# Reshaping a nanobody against Rhodococcus sigma-70 region 4

The target was a Rhodococcus sequence annotated as sigma-70 region 4, possibly one domain of a larger protein. The site was a mostly helical surface with an adjoining loop, where hydrophobic side chains lay among polar and charged ones.

Target sequence: MSFNDHDDAADLGRARVVVDEAGAAGLARRPWQHPGQPASDGDLVRFTAWTARDARTTDPAVVGAGLRLLASARAELDQSEAGLLFAARGAGMTWTQIADALGLSSAQAAQQRLNRVLTRVTGPDTES

Starting nanobody: EVQLVESGGGLVQAGGSLRLSCVASGITIKNKAMAWYRQPPGNERDWVATIYGSFTAYADSVKGRFTVSRDNAKNTLYLQMNSLEPEDTATYYCWDIKRDIWGQGTLVTVSS

Numbering runs sequentially along each chain and follows no antibody scheme. All structures and binding effects here were computed, not measured.

In the starting model, the binder's three CDR loops covered target Phe86, Leu118 and the loop from Val121 to Pro124, while its framework reached target Arg89, Trp95, Gln111 and Asn115. In each round, a script made substitutions in the best design so far, called the reference.

## CDR2 and the helical face

Round 1 combined T50D and A57V in CDR2. Binder Thr50 had hydrogen-bonded to target Asn115, and Ala57 had rested against target Phe86. In this variant, predicted binding was far weaker than in the reference, and no reliable pose emerged. Added charge and bulk may have crowded the interface, but the two effects could not be separated.

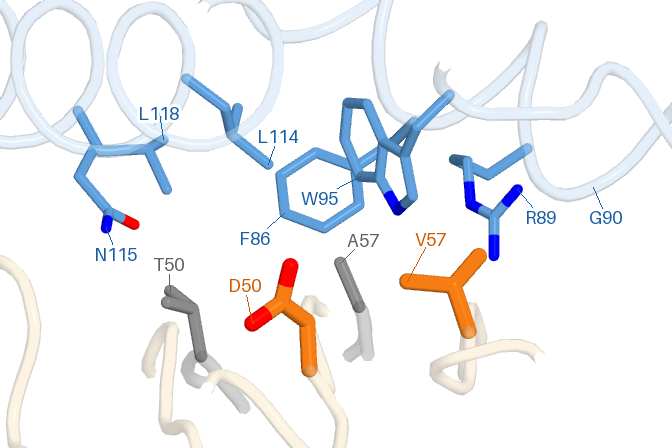
T50D and A57V near target Phe86, Asn115 and Leu118, with old side chains gray, new ones orange and target residues blue. In every panel, a dashed line is a polar contact in that particular model; the text goes by what most predictions agree on, which may be fewer bonds.

Round 2 made T50S, Y52F and F55L. Thr50 had bonded to target Asn115, Phe55 had touched target Phe86, and Tyr52 had spanned target Phe86, Leu118 and the loop, bonding to the Gly123 backbone. Predicted binding was roughly preserved, and the reference stayed. Ser50 and Leu55 kept the old contacts. Phe52 lost target Gly123 and Pro124, while binder Lys98 picked up target Thr122, perhaps in compensation.

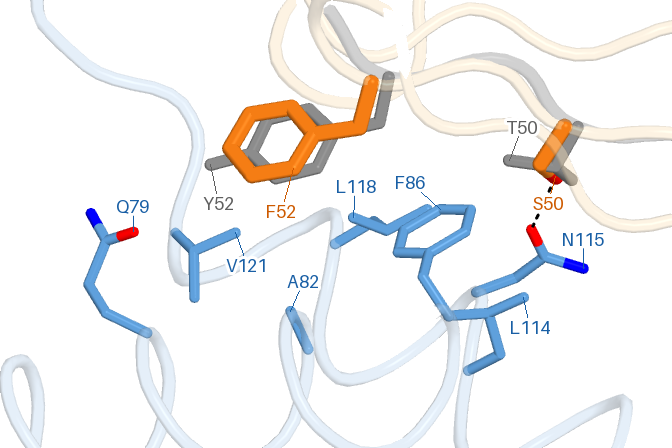
Y52F and T50S beside target Phe86, Asn115, Leu118 and Val121.

Round 3 examined K30F, F55L and A59D. Lys30 in CDR1 had no lasting contact, Phe55 lay on target Phe86, and Ala59 only grazed target Gln111. Modelled binding was enhanced, and this became the reference. Phe30 still had no steady partner, Leu55 stayed on target Phe86, and Asp59 hydrogen-bonded to target Gln111. A carboxylate can accept a bond from an amide as alanine's methyl cannot, which offered a plausible reason, although A59D was never tested alone.

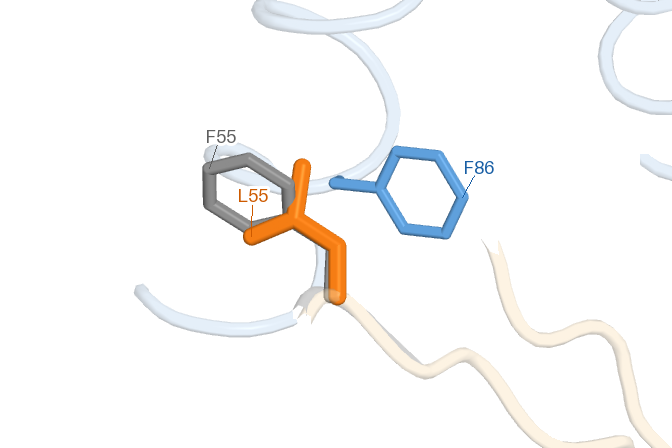
F55L next to target Phe86.

## Around target Leu118 and the adjoining loop

Round 4 brought N31Y, T50N and Y52Q. Asn31 had brushed target Pro124, and Thr50 had met target Leu114 and Asn115. Tyr52 lay across target Phe86, Leu118 and the loop, bonding to Gly123 and now also Gln79. With these substitutions, the binder was predicted to hold far more loosely and could not be placed with confidence. Losing the broad ring at position 52 was one likely contributor.

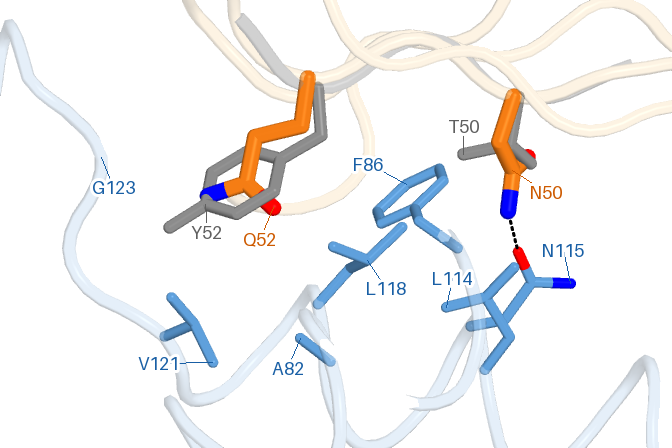
Y52Q and T50N among target Phe86, Asn115, Leu118 and Gly123.

Round 5 paired F30R, at a position with no steady contact, with T50I, which removed the hydroxyl facing target Asn115. The computed association was far weaker than the reference's, with no dependable pose. Position 30 had already carried a positive lysine in the starting design, so suspicion fell on Ile50, a larger, nonpolar group beside the target's amide.

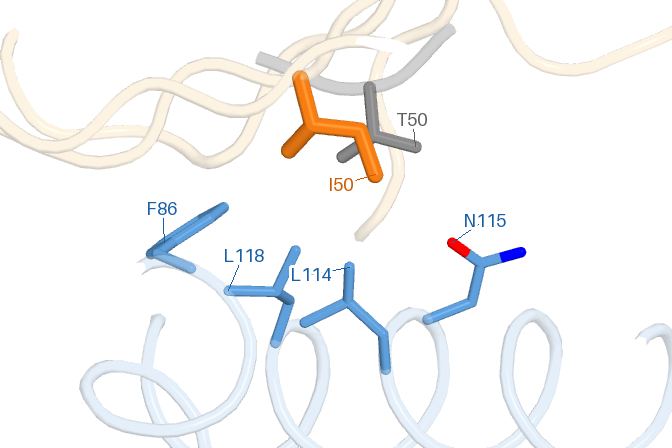
T50I with target Phe86, Leu114, Asn115 and Leu118.

Round 6 introduced A33D and Y52K. Ala33 in CDR1 and Tyr52 had both leaned on target Leu118. Predicted binding was greatly diminished, and the binder's placement was uncertain. Burying charges against a leucine would cost them their surrounding water, so either substitution could have been responsible.

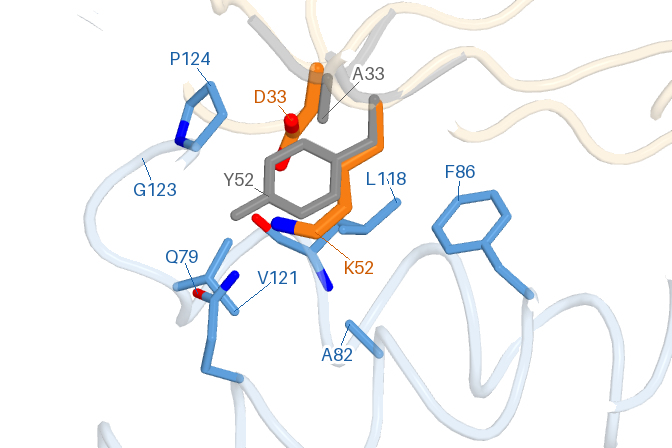
Y52K and A33D, laid onto the earlier design's pose, near target Phe86, Leu118 and Val121.

Round 7 tested Y52N, A57P and D59E. Tyr52 had bridged the target's helices and loop, Ala57 had touched target Phe86, and Asp59 had bonded to target Gln111. Expected binding was sharply reduced, leaving no trustworthy complex to inspect. The missing ring was again a suspect, though proline could also have distorted CDR2, and the longer glutamate might have missed its partner.

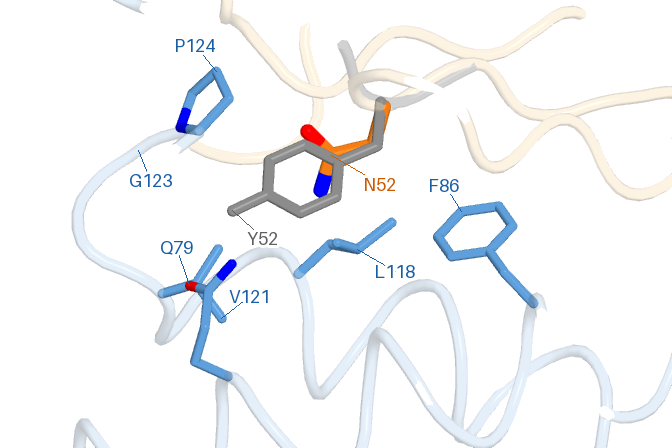
Y52N, overlaid on the earlier design's pose, with target Gln79, Phe86, Leu118 and Gly123.

Round 8 made F30K, Y52T and L55G. Phe30 had no regular partner, whereas Tyr52 and Leu55 both covered target Phe86. Once these were swapped in, the binder was modelled as binding far more loosely, without a settled pose. Lys30 merely restored the starting residue, so the likelier cause was the hydrophobic surface stripped from CDR2.

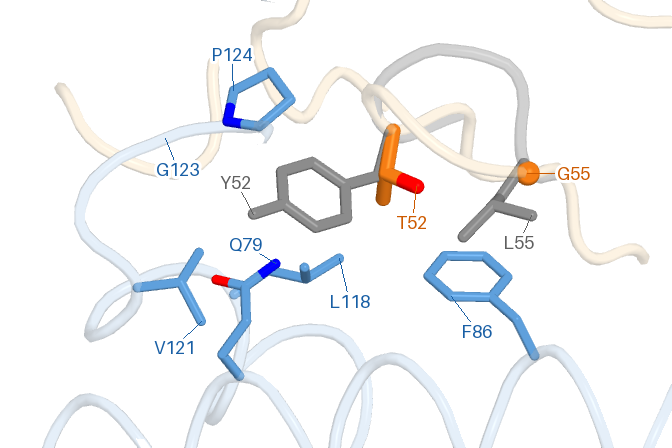
Y52T and L55G, placed on the earlier design's pose, beside target Phe86, Leu118 and Pro124.

Round 9 combined Y52W and Y58D. Tyr52 had filled the space between target Phe86 and the loop, while Tyr58 had used its backbone to hydrogen-bond to target Arg89 and Trp95. In this variant, predicted binding was stronger, and both substitutions were carried forward.

Trp52 kept the tyrosine's packing partners and added target Ala82 and Thr122. It hydrogen-bonded to the Thr122 backbone in place of Gln79 and Gly123. Asp58 retained the backbone bonds and added a salt bridge to target Arg89. The wider ring, the charge pairing or both could have supplied the gain.

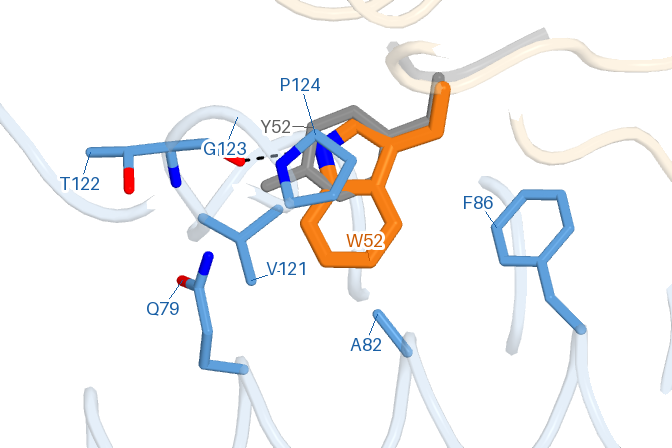
Y52W against target Gln79, Ala82, Phe86 and the loop from Val121 to Pro124.

## Between target Asn115 and Phe86

Round 10 paired T50D with I97A. Thr50 had bonded to target Asn115, and Ile97 in CDR3 had pressed against target Asn115, Leu118 and Thr119. Computed binding was about preserved, so the reference was kept.

Asp50 lay against target Phe86 and Leu118, and Ala97 touched only Leu118. Binder Tyr37 and Lys98 lost their hydrogen bonds to the target, while binder Trp95 gained target Thr119. These contacts did not explain why the losses cost so little.

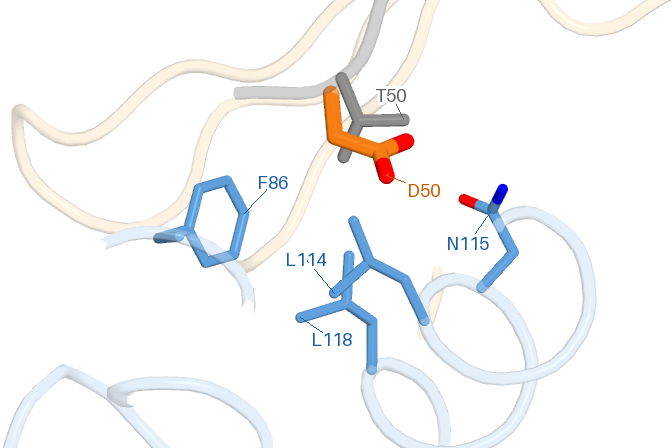
T50D amid target Phe86, Leu114, Asn115 and Leu118.

Round 11 examined T50I and L55F, replacing the threonine bonded to target Asn115 and the leucine on target Phe86. Predicted binding was greatly diminished, and no credible pose was found. Phe55 had been accommodated in the starting design, whereas Ile50 had now accompanied a collapse twice, making it the more probable cause.

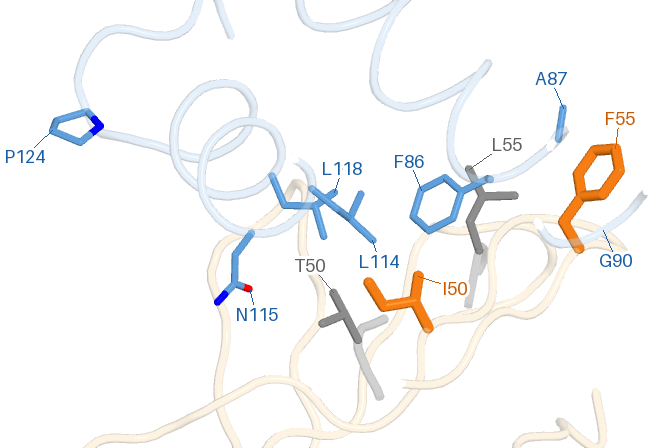
T50I and L55F near target Phe86, Asn115, Leu118 and Pro124.

Round 12 brought T28I and A57V. Thr28 in CDR1 had no persistent contact, and Ala57 touched target Phe86 and Arg89. With both in place, the binder was expected to bind about as before, and neither was retained. Ile28 found no steady partner, while Val57 extended to target Trp95. There was apparently room for valine, but little benefit in this setting.

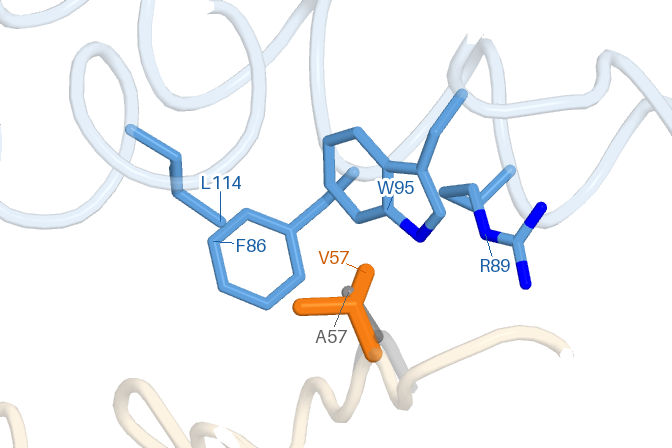
A57V facing target Phe86, Arg89, Trp95 and Leu114.

Round 13 made L55D and A57L. Both old residues had touched target Phe86, with Ala57 also meeting target Arg89. The modelled interaction was far weaker than in the reference.

Asp55 remained against target Phe86, and Leu57 additionally reached target Trp95 and Leu114. However, binder Thr50 lost its bond to target Asn115, Ile97 lost contact with that residue, and Lys98 lost its bond to target Val121. Leucine may have wedged the surfaces apart, or aspartate may have suited the aromatic ring poorly. Extra contacts at one position did not guarantee a better interface.

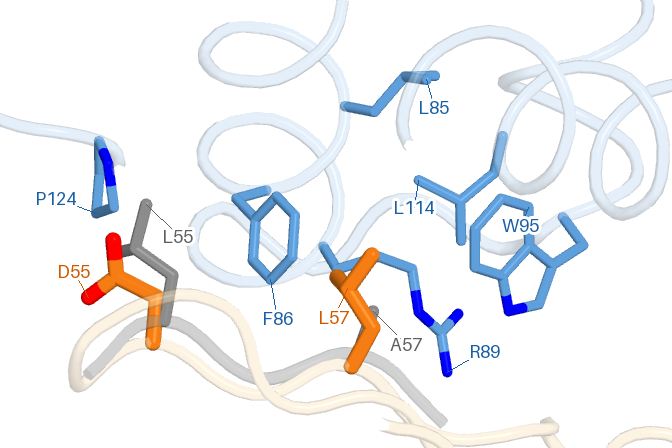
A57L and L55D with target Phe86, Arg89, Trp95 and Leu114.

Round 14 combined T50D, A57V and I97A. Thr50 had bonded to target Asn115, Ala57 had met target Phe86 and Arg89, and Ile97 had covered target Asn115, Leu118 and Thr119. Predicted binding was enhanced, and this variant became the reference.

Asp50 sat on target Leu118, Val57 added target Trp95, and Ala97 touched target Leu118 and Thr119. Binder Trp52 traded packing against target Gln79 and Thr122 for Gly83. Binder Trp95 gained target Thr119, and Tyr37 lost its bond to target Asn115.

These substitutions had been neutral when split between rounds 10 and 12, which suggested that they worked together. T50D with A57V had also fared badly in round 1, with Ile97 present. Shrinking position 97 may have let the binder settle differently, although the substitutions adopted in between could also have mattered.

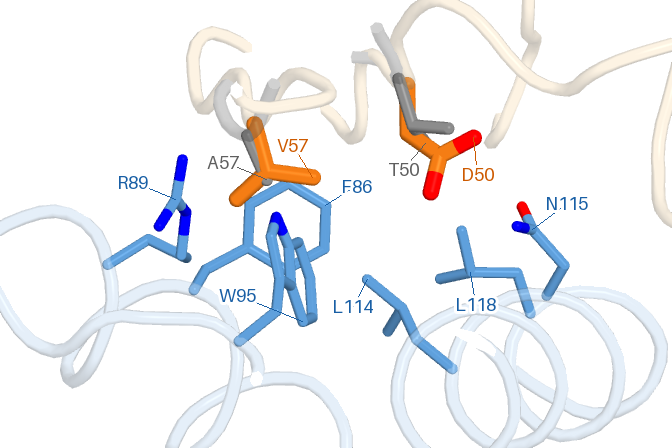
A57V and T50D beside target Phe86, Arg89, Trp95, Asn115 and Leu118.

## CDR3 and the CDR2 flank

Round 15 tested N31D, L55I and A97T. Asn31 had skimmed target Gly123, Pro124 and Glu127, Leu55 lay on target Phe86, and Ala97 met target Leu118 and Thr119. Computed binding was sharply diminished.

Ile55 kept its contact, but Asp31 had no steady partner and Thr97 only grazed the helix. Binder Trp95 also came away from target Asn115 and Thr119. Threonine may have disturbed the seating of CDR3, and target Glu127 may have repelled Asp31.

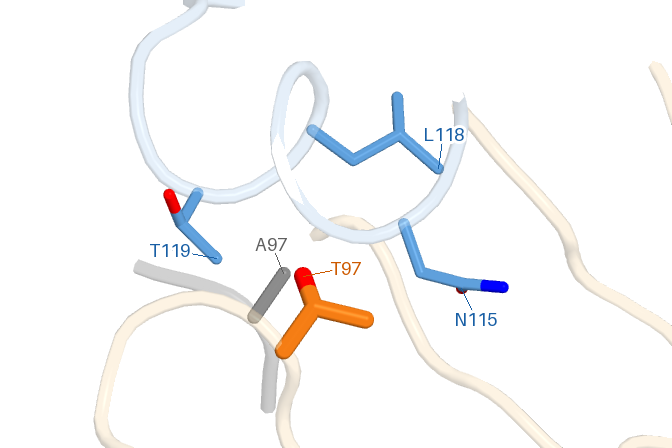
A97T opposite target Asn115, Leu118 and Thr119.

Round 16 introduced L55P and T56I. Leu55 had rested on target Phe86, which Thr56 scarcely reached. Once both were changed, the binder was predicted to bind far more loosely, with no reliable placement. Proline restricts the backbone and removes an amide hydrogen, so it may have bent CDR2, though Ile56 could not be cleared.

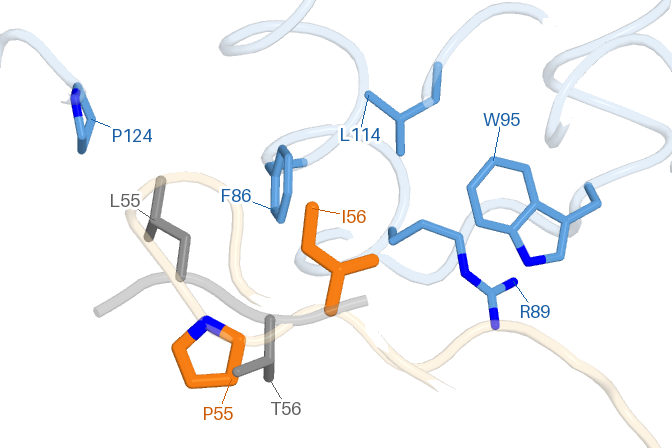
L55P and T56I, superimposed on the earlier design's pose, near target Phe86, Arg89 and Trp95.

Round 17 paired D50N with A97T. Both old residues had touched target Leu118, and Ala97 also met target Thr119. In this variant, predicted binding was weaker than in the reference.

Both new residues kept those contacts, Asn50 hydrogen-bonded to target Asn115, and binder Trp52 regained packing against target Thr122. Yet binder Trp95 lost target Thr119, as in round 15. That recurrence pointed toward Thr97, although removing the charge at position 50 might have contributed.

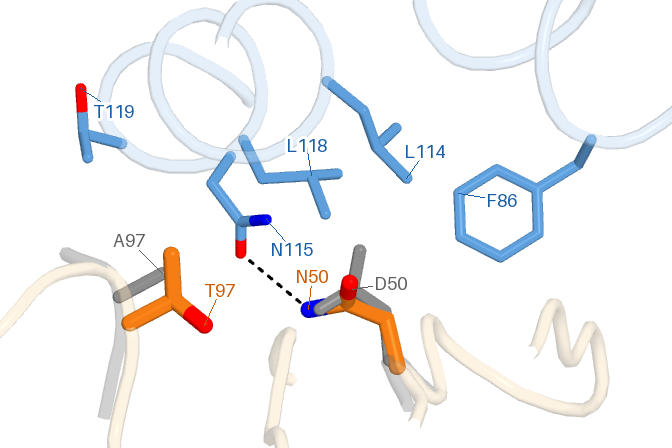
D50N and A97T with target Asn115, Leu118 and Thr119.

## The whole interface

The best design came from round 14, and its predicted binding was far better than the starting nanobody's, with a confidently modelled interface. It carried K30F, T50D, Y52W, F55L, A57V, Y58D, A59D and I97A.

Final sequence: EVQLVESGGGLVQAGGSLRLSCVASGITIFNKAMAWYRQPPGNERDWVADIWGSLTVDDDSVKGRFTVSRDNAKNTLYLQMNSLEPEDTATYYCWDAKRDIWGQGTLVTVSS

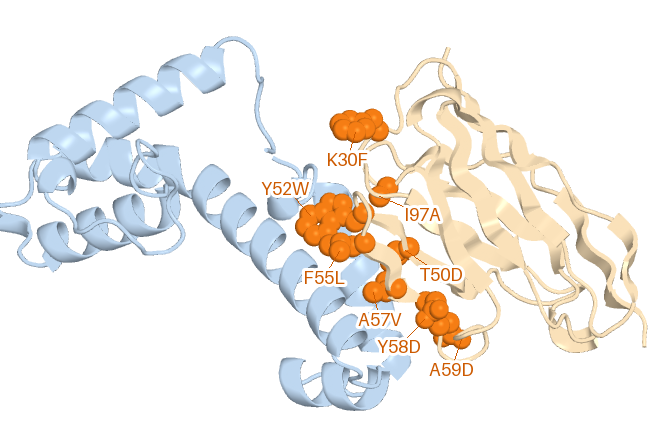
The whole final complex, with the target pale blue, the binder pale orange and side chains that differ from the start as orange spheres.

The predictions favored hydrophobic cover over target Phe86, Leu118 and the adjoining loop. On the binder, that meant an aromatic ring at position 52, with tryptophan reaching furthest, supported by leucine or phenylalanine at 55 and alanine at 33. Around this center they favored acidic partners, with binder Asp58 and Asp60 pairing with target Arg89, and Asp59 bonding to target Gln111. Binder Trp47 lay against target Trp95 and Gln111 but was never varied.

Binder positions 50, 57 and 97 were best treated as a set. Threonine or serine at 50 was compatible with Ile97, whereas aspartate was favored only alongside Val57 and Ala97, even at the cost of hydrogen bonds to target Asn115.

The predictions disfavored variants with a nonaromatic residue at binder position 52, isoleucine or asparagine at 50, aspartate at 33 or 55, glycine or proline at 55, leucine or proline at 57, or threonine at 97. Each came with other substitutions, so these warnings remained inferences, best supported for losing the ring at 52 and placing isoleucine at 50.